Mutating a nanobody against a clan AA aspartic protease

The target is a clan AA aspartic protease from Sphingomonadales, possibly a single domain of it.

Target sequence: MKRAIVILSALVTSTGCEQLPGGANRTVEYRPTESGTVDHALCLLGFTAVPMREVSTGHHLAEATINGQTASFVIDTGANVSVIDNAYAERFGLEPSADVLSRLGARSIAGAGKAQQASIDTFVIGPVTIRQETIVSADLGQMLSALGQATNSDVAGIIGQDVLTEHRAVIDVSRSMLHLIAEDTDPAPVPAVQCSAESNV

Starting nanobody: QVQLVESGGGLVQPGGSLRLSCAASGSISMFNILGWYRQAPGEQRESVASMIFRAPNEYADSVKGRFTISRDNAKNTVALQMNSLKPEDTAVYYCHAFLRLLDFKNNYWGQGTQVTVSS

The site spans loops, strands and helices. The nanobody's CDR1 lies against target N80 and V136, CDR2 reaches N80 and Q161, and CDR3 meets D76, M143 and I158. Numbering is sequential along each chain, with no antibody scheme.

All structures and outcomes here are computed, not measured. Mutations are always in the binder, and each design is compared with the baseline, the best design so far.

1. Q: What does G26->N + S29->A + N106->R do to the starting nanobody? G26 and N106 have no steady contact, while S29's backbone hydrogen-bonds to target N80. A: Predicted affinity rises, and this becomes the baseline. The pose shifts: A29 keeps the bond and packs on target V81, N26 grazes Q116 and A138, and R106 stays unengaged. Alanine may suit the nonpolar valine, though no mutation is isolated.

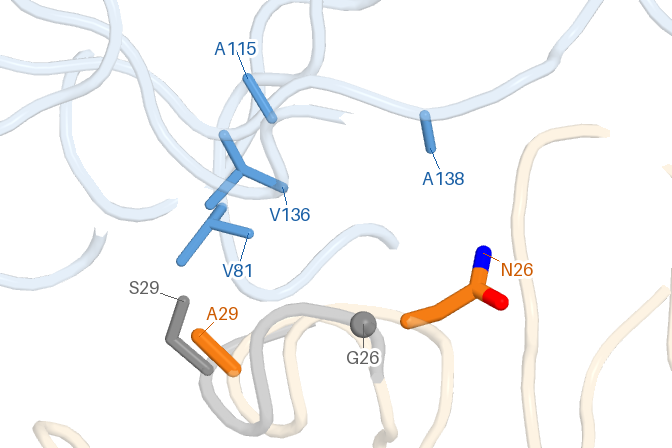
S29->A and G26->N near target V81, A115, V136 and A138, with old side chains gray, new ones orange and target residues blue. The close-ups each come from a single predicted structure, whose polar contacts are dashed; a bond that most other predictions lack is treated as absent in the text.

2. Q: How does N32->D + L102->Y + D103->L fare? N32 hydrogen-bonds to target G78 and N80. L102 packs on target H59, V74, D76 and I158, its backbone bonding to D76, and D103 brushes H59. A: It ranks far worse, with no reliable pose. Lost hydrogen bonding at 32 or crowding at 102 could be responsible.

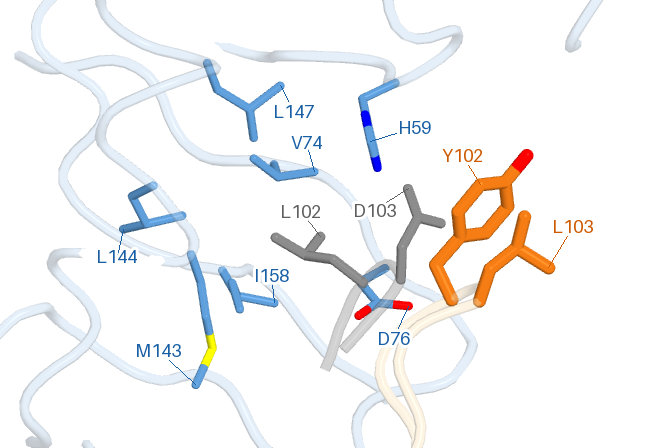
L102->Y and D103->L laid onto the baseline pose, near target H59, V74, D76 and I158.

3. Q: What follows from F31->I + F104->P? F31's backbone bonds to target N80, and F104 rests on M143. A: Predicted binding is much weaker, and the placement is uncertain. Proline removes an aromatic face and constrains the backbone, but the change at 31 may also matter.

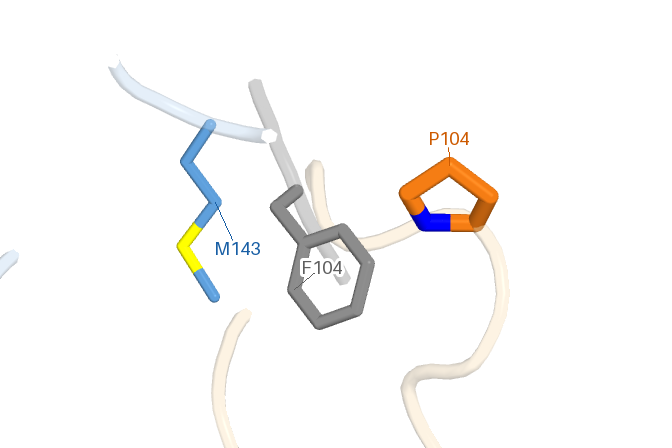
F104->P laid onto the baseline pose, beside target M143.

4. Q: What about S27->I + N32->T + L99->Y? S27 touches target V136, N32 bonds to G78 and N80, and L99 skims M143. A: It scores below the baseline. In a shifted pose, I27 adds packing on target A115, Q116 and Q117, and Y99 packs on M143. T32 loses the G78 bond and binder R54 its Q161 bond, which may outweigh the added packing.

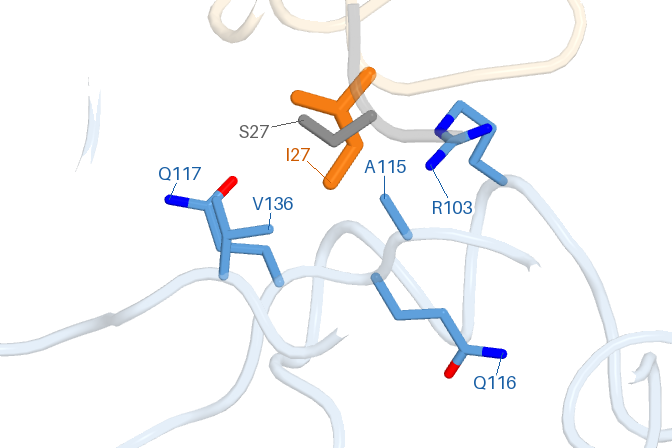
S27->I among target A115, Q116, Q117 and V136.

5. Q: How does N26->G + L102->G compare? N26 grazes target Q116 and A138, while L102 lies against H59, V74, D76 and I158. A: Predicted affinity falls sharply, and no dependable pose emerges. Position 26 merely regains its starting residue, so suspicion falls on G102, which offers no side chain and may loosen CDR3.

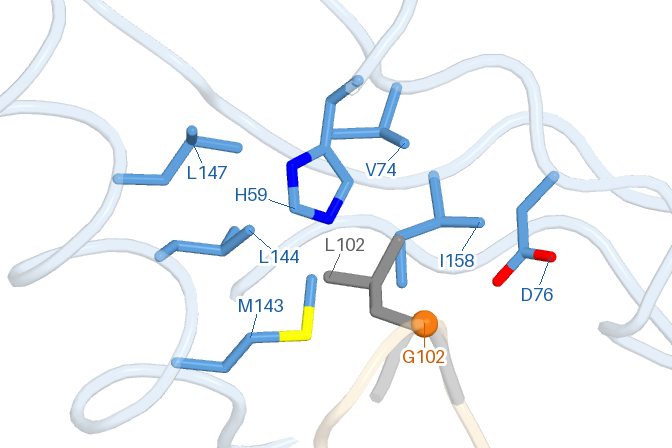
L102->G near target H59, V74, D76 and I158.

6. Q: What comes of N26->P + F53->Y + R100->K? N26 makes only glancing contact, F53 packs on target N80 and Q161, and R100 forms a salt bridge with D76. A: The design is predicted to bind far worse and cannot be placed reliably. Lysine keeps the charge but alters the geometry; any of these mutations could be the cause.

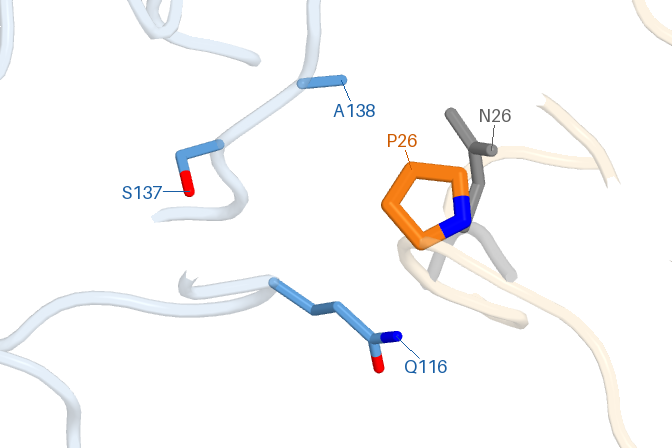
N26->P laid onto the baseline pose, near target Q116, S137 and A138.

7. Q: What does L102->N do alone, where leucine meets target H59, V74, D76 and I158? A: It ranks far worse, without a trustworthy pose. Asparagine is close to leucine in size, so a polar amide beside the nonpolar V74 and I158 is the likely problem.

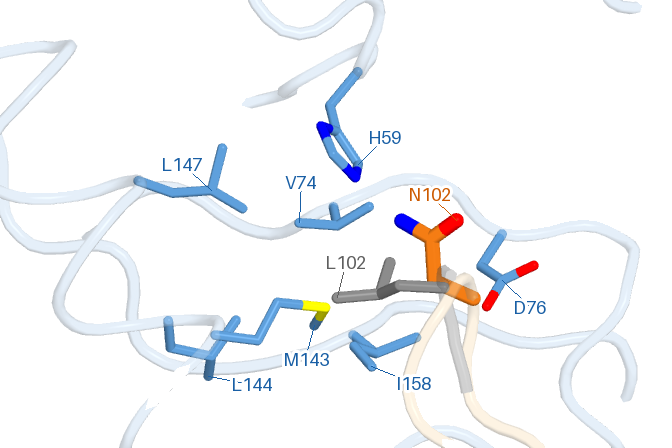
L102->N near target H59, V74, D76 and I158.

8. Q: Where does S27->G + F53->I + L101->H land? S27 touches target V136, F53 meets N80 and Q161, and L101 packs on A79, M143 and I158. A: It scores far below the baseline, its pose unresolved. Histidine may be too polar for those greasy neighbours, although the other mutations cloud the reading.

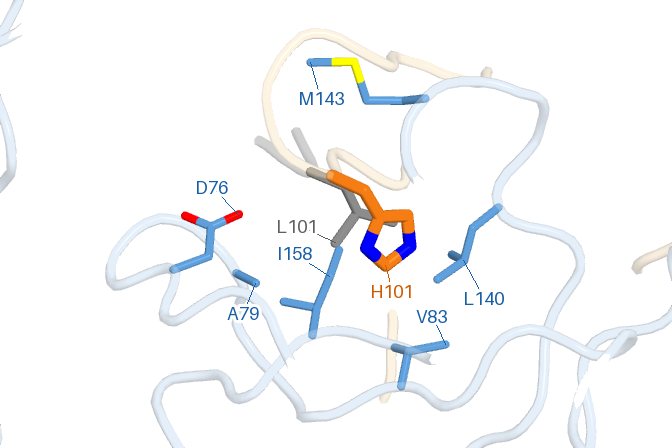
L101->H among target A79, L140, M143 and I158.

9. Q: What happens with F53->Y alone, on the ring that lies against target N80 and Q161? A: Predicted binding is much weaker. Y53 keeps that packing and gains a hydrogen bond to N80's backbone, but binder A29 loses its bond to N80. The hydroxyl may disturb CDR1's hold on this loop.

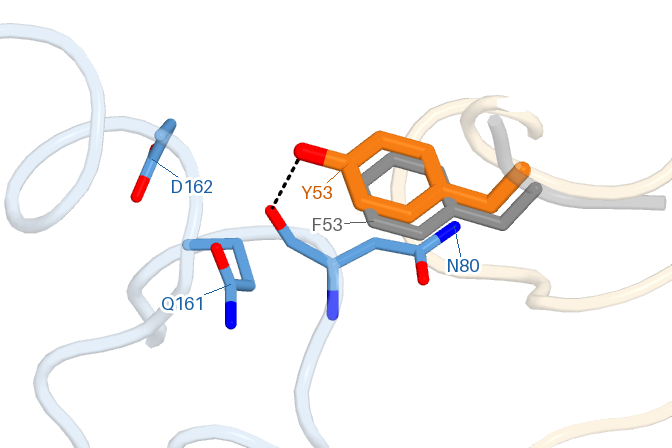
F53->Y beside target N80, Q161 and D162.

10. Q: How does D103->Q fare, given that D103 only brushes target H59? A: Predicted affinity falls. Q103 gains a hydrogen bond to H59, so the contacts do not explain the result.

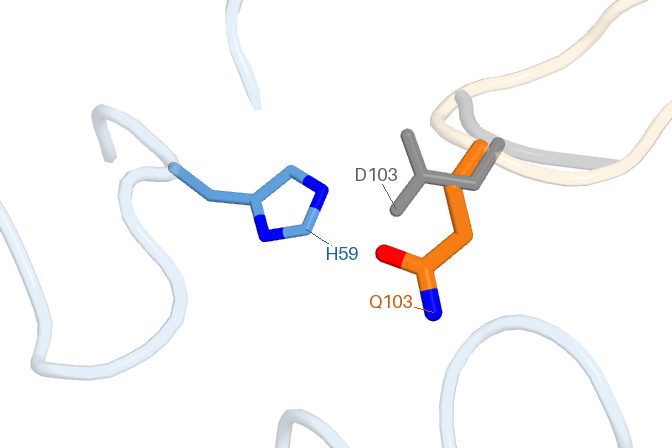
D103->Q beside target H59.

11. Q: What does A29->Y + F53->V + L102->M bring? A29 contacts target N80 and V81, F53 covers N80 and Q161, and L102 meets H59, V74, D76 and I158. A: It ranks worse. M102 keeps most of leucine's contacts, Y29 trades V81 for Q117, and V53 no longer reaches Q161. CDR1 gains contact with target K114 and A115, but the N32 bond to N80 and R54 bond to Q161 disappear, perhaps the costlier change.

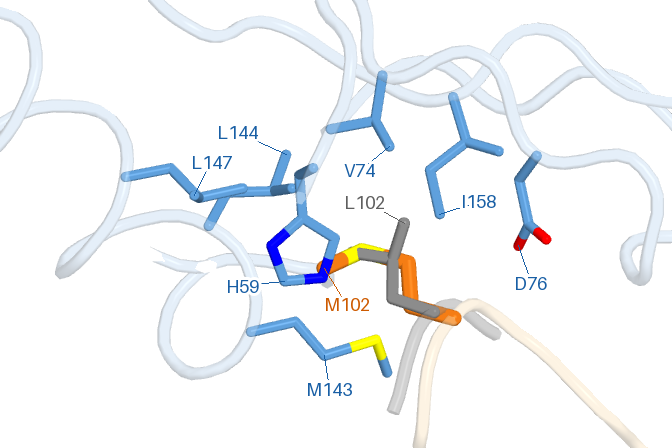
L102->M near target H59, V74, D76 and I158.

12. Q: And F53->M + D103->N, where F53 packs on target N80 and Q161 and D103 skims H59? A: It is predicted to bind worse. N103 still skims H59, while M53 touches only N80. Binder F31 and N32 lose their bonds to N80, and R54 its bond to Q161, suggesting that the phenyl ring supports this network.

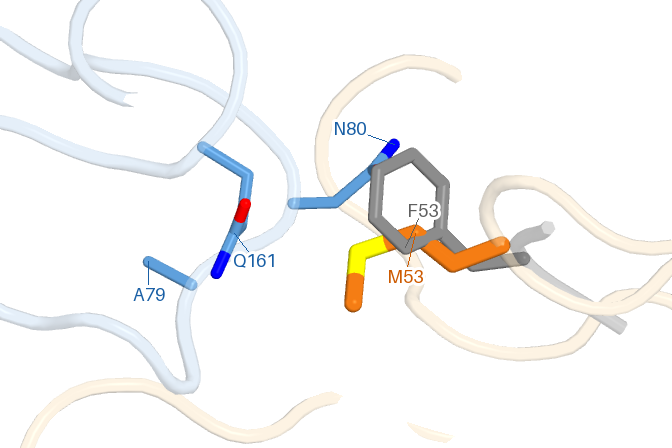
F53->M beside target A79, N80 and Q161.

13. Q: How does F53->T + L102->V compare? F53 rests on target N80 and Q161, and L102 on H59, V74, D76 and I158. A: It scores below the baseline. V102 keeps its neighbours and adds target L144. T53 leaves Q161, and both it and binder R54 now bond to N80, while N32 stops doing so. That rearrangement may be the cost.

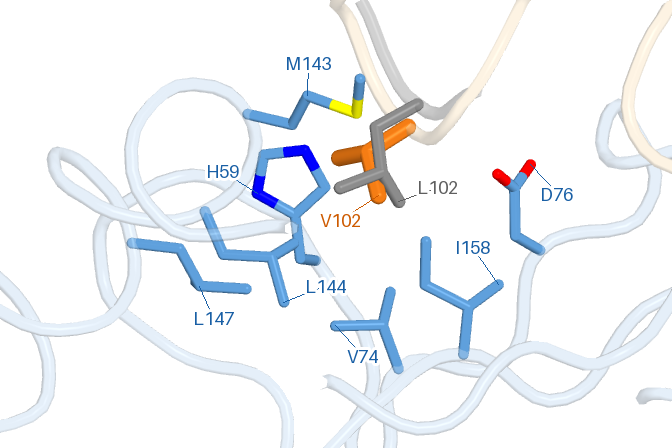
L102->V near target H59, V74, L144 and I158.

14. Q: What results from L102->A + N107->D? L102 packs on target H59, V74, D76 and I158, whereas N107 has no steady contact. A: Predicted binding is stronger, and both mutations enter the baseline. A102 keeps H59 and the backbone bond to D76, binder D103 now packs on H59, and D107 stays unengaged. A small nonpolar residue may let the loop settle, though D107 could contribute indirectly.

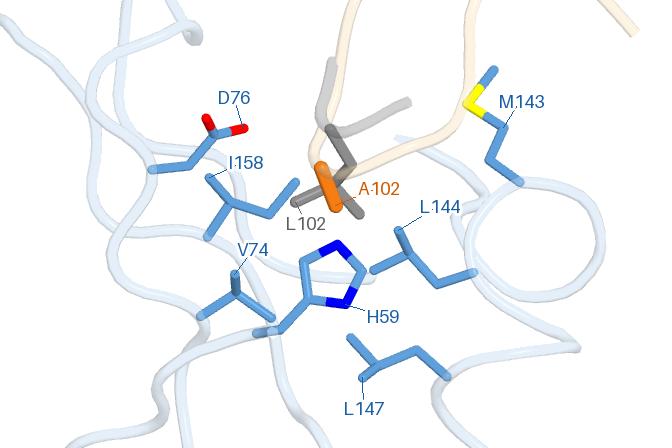
L102->A near target H59, V74, D76 and I158.

15. Q: What is the effect of S27->N, where serine touches target V136? A: The design ranks better and becomes the baseline. N27 retains V136 and forms a backbone-to-backbone hydrogen bond with target G113. In the framework, binder A23 and N76 now pack on target A110, and binder N73's backbone bonds to K114. Asparagine probably favors a loop shape that brings this helical region into reach.

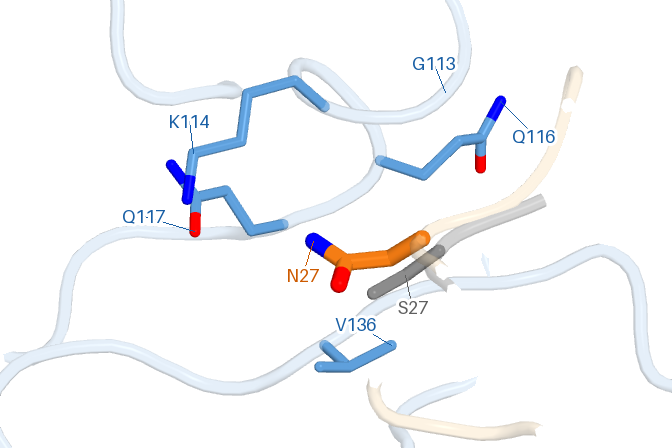
S27->N near target G113, K114, Q116 and V136.

16. Q: What about N26->Q + N27->Y + A102->G? N26 grazes target G113, Q116 and A138, N27 contacts G113 and V136, and A102 meets H59 and D76. A: Predicted affinity drops steeply, with no reliable pose. Glycine at 102 again accompanies a large loss, but bulkier CDR1 residues could also interfere.

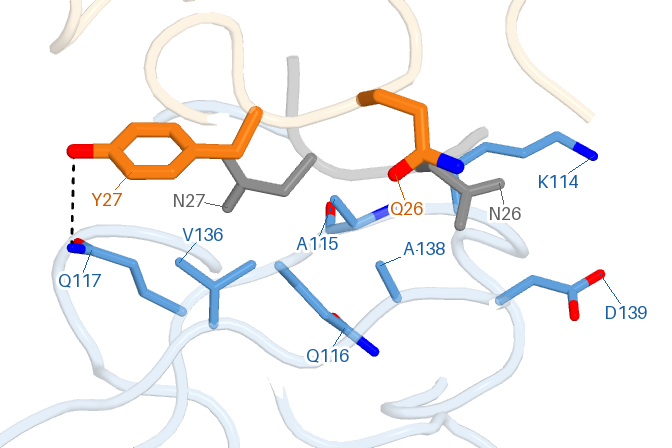
N27->Y and N26->Q near target K114, Q116, V136 and A138.

17. Q: What does L101->F do, where leucine now packs on target I158? A: It scores far below the baseline. F101 adds target M143 and L144, but the pose shifts. CDR1 forms new bonds to target Q116 and D139 while losing the N27 bond to G113 and A29 bond to N80, and binder A23 leaves A110. The larger ring seems to push the nanobody out of position.

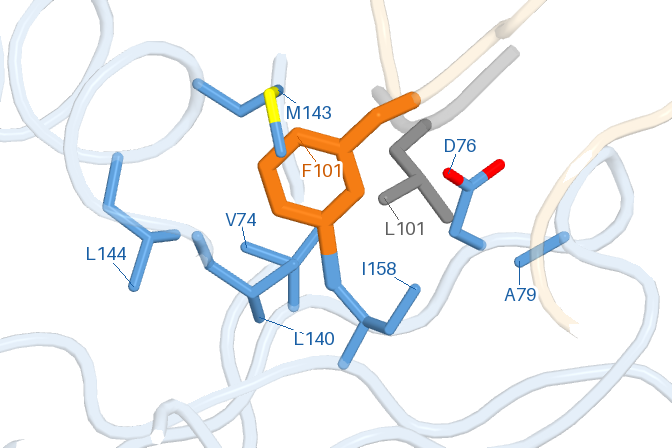
L101->F among target M143, L144 and I158.

The best design overall is design 15, carrying G26->N + S27->N + S29->A + L102->A + N106->R + N107->D. It is predicted to bind far better than the start, with a confidently modelled interface.

Final sequence: QVQLVESGGGLVQPGGSLRLSCAASNNIAMFNILGWYRQAPGEQRESVASMIFRAPNEYADSVKGRFTISRDNAKNTVALQMNSLKPEDTAVYYCHAFLRLADFKRDYWGQGTQVTVSS

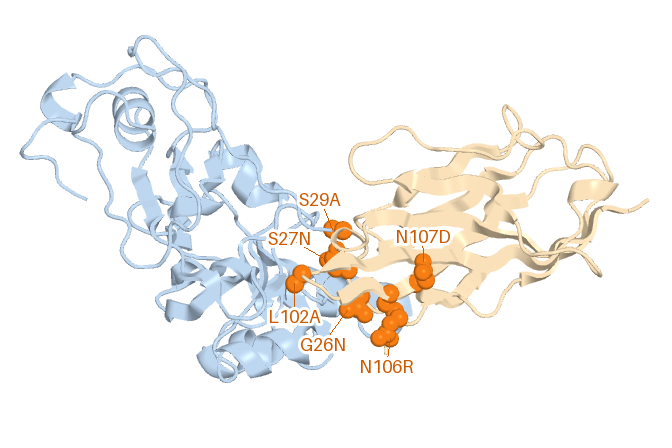
The final complex, with the target pale blue, the binder pale orange and side chains that differ from the start as orange spheres.

The predictions favor a hydrogen-bond network around target G78 and N80, supplied by the backbones of binder A29 and F31 and by N32. Beside it, they favor phenylalanine at binder 53 and R54 bonding to target Q161 and T165. Asparagine at 27 is preferred to serine and comes with framework contact around target A110 and K114.

In CDR3, the modelled interface wants nonpolar side chains of suitable size: leucine at 101 against target I158, and L99 and F104 against M143. Position 102 does best with alanine, tested only alongside D107, its backbone bonding to target D76.

The predictions argue against tyrosine at 53, phenylalanine at 101, asparagine at 102, glutamine at 103 and, less directly, glycine at 102. Above all, they disfavor extra contacts gained at the expense of the existing hydrogen bonds to target N80.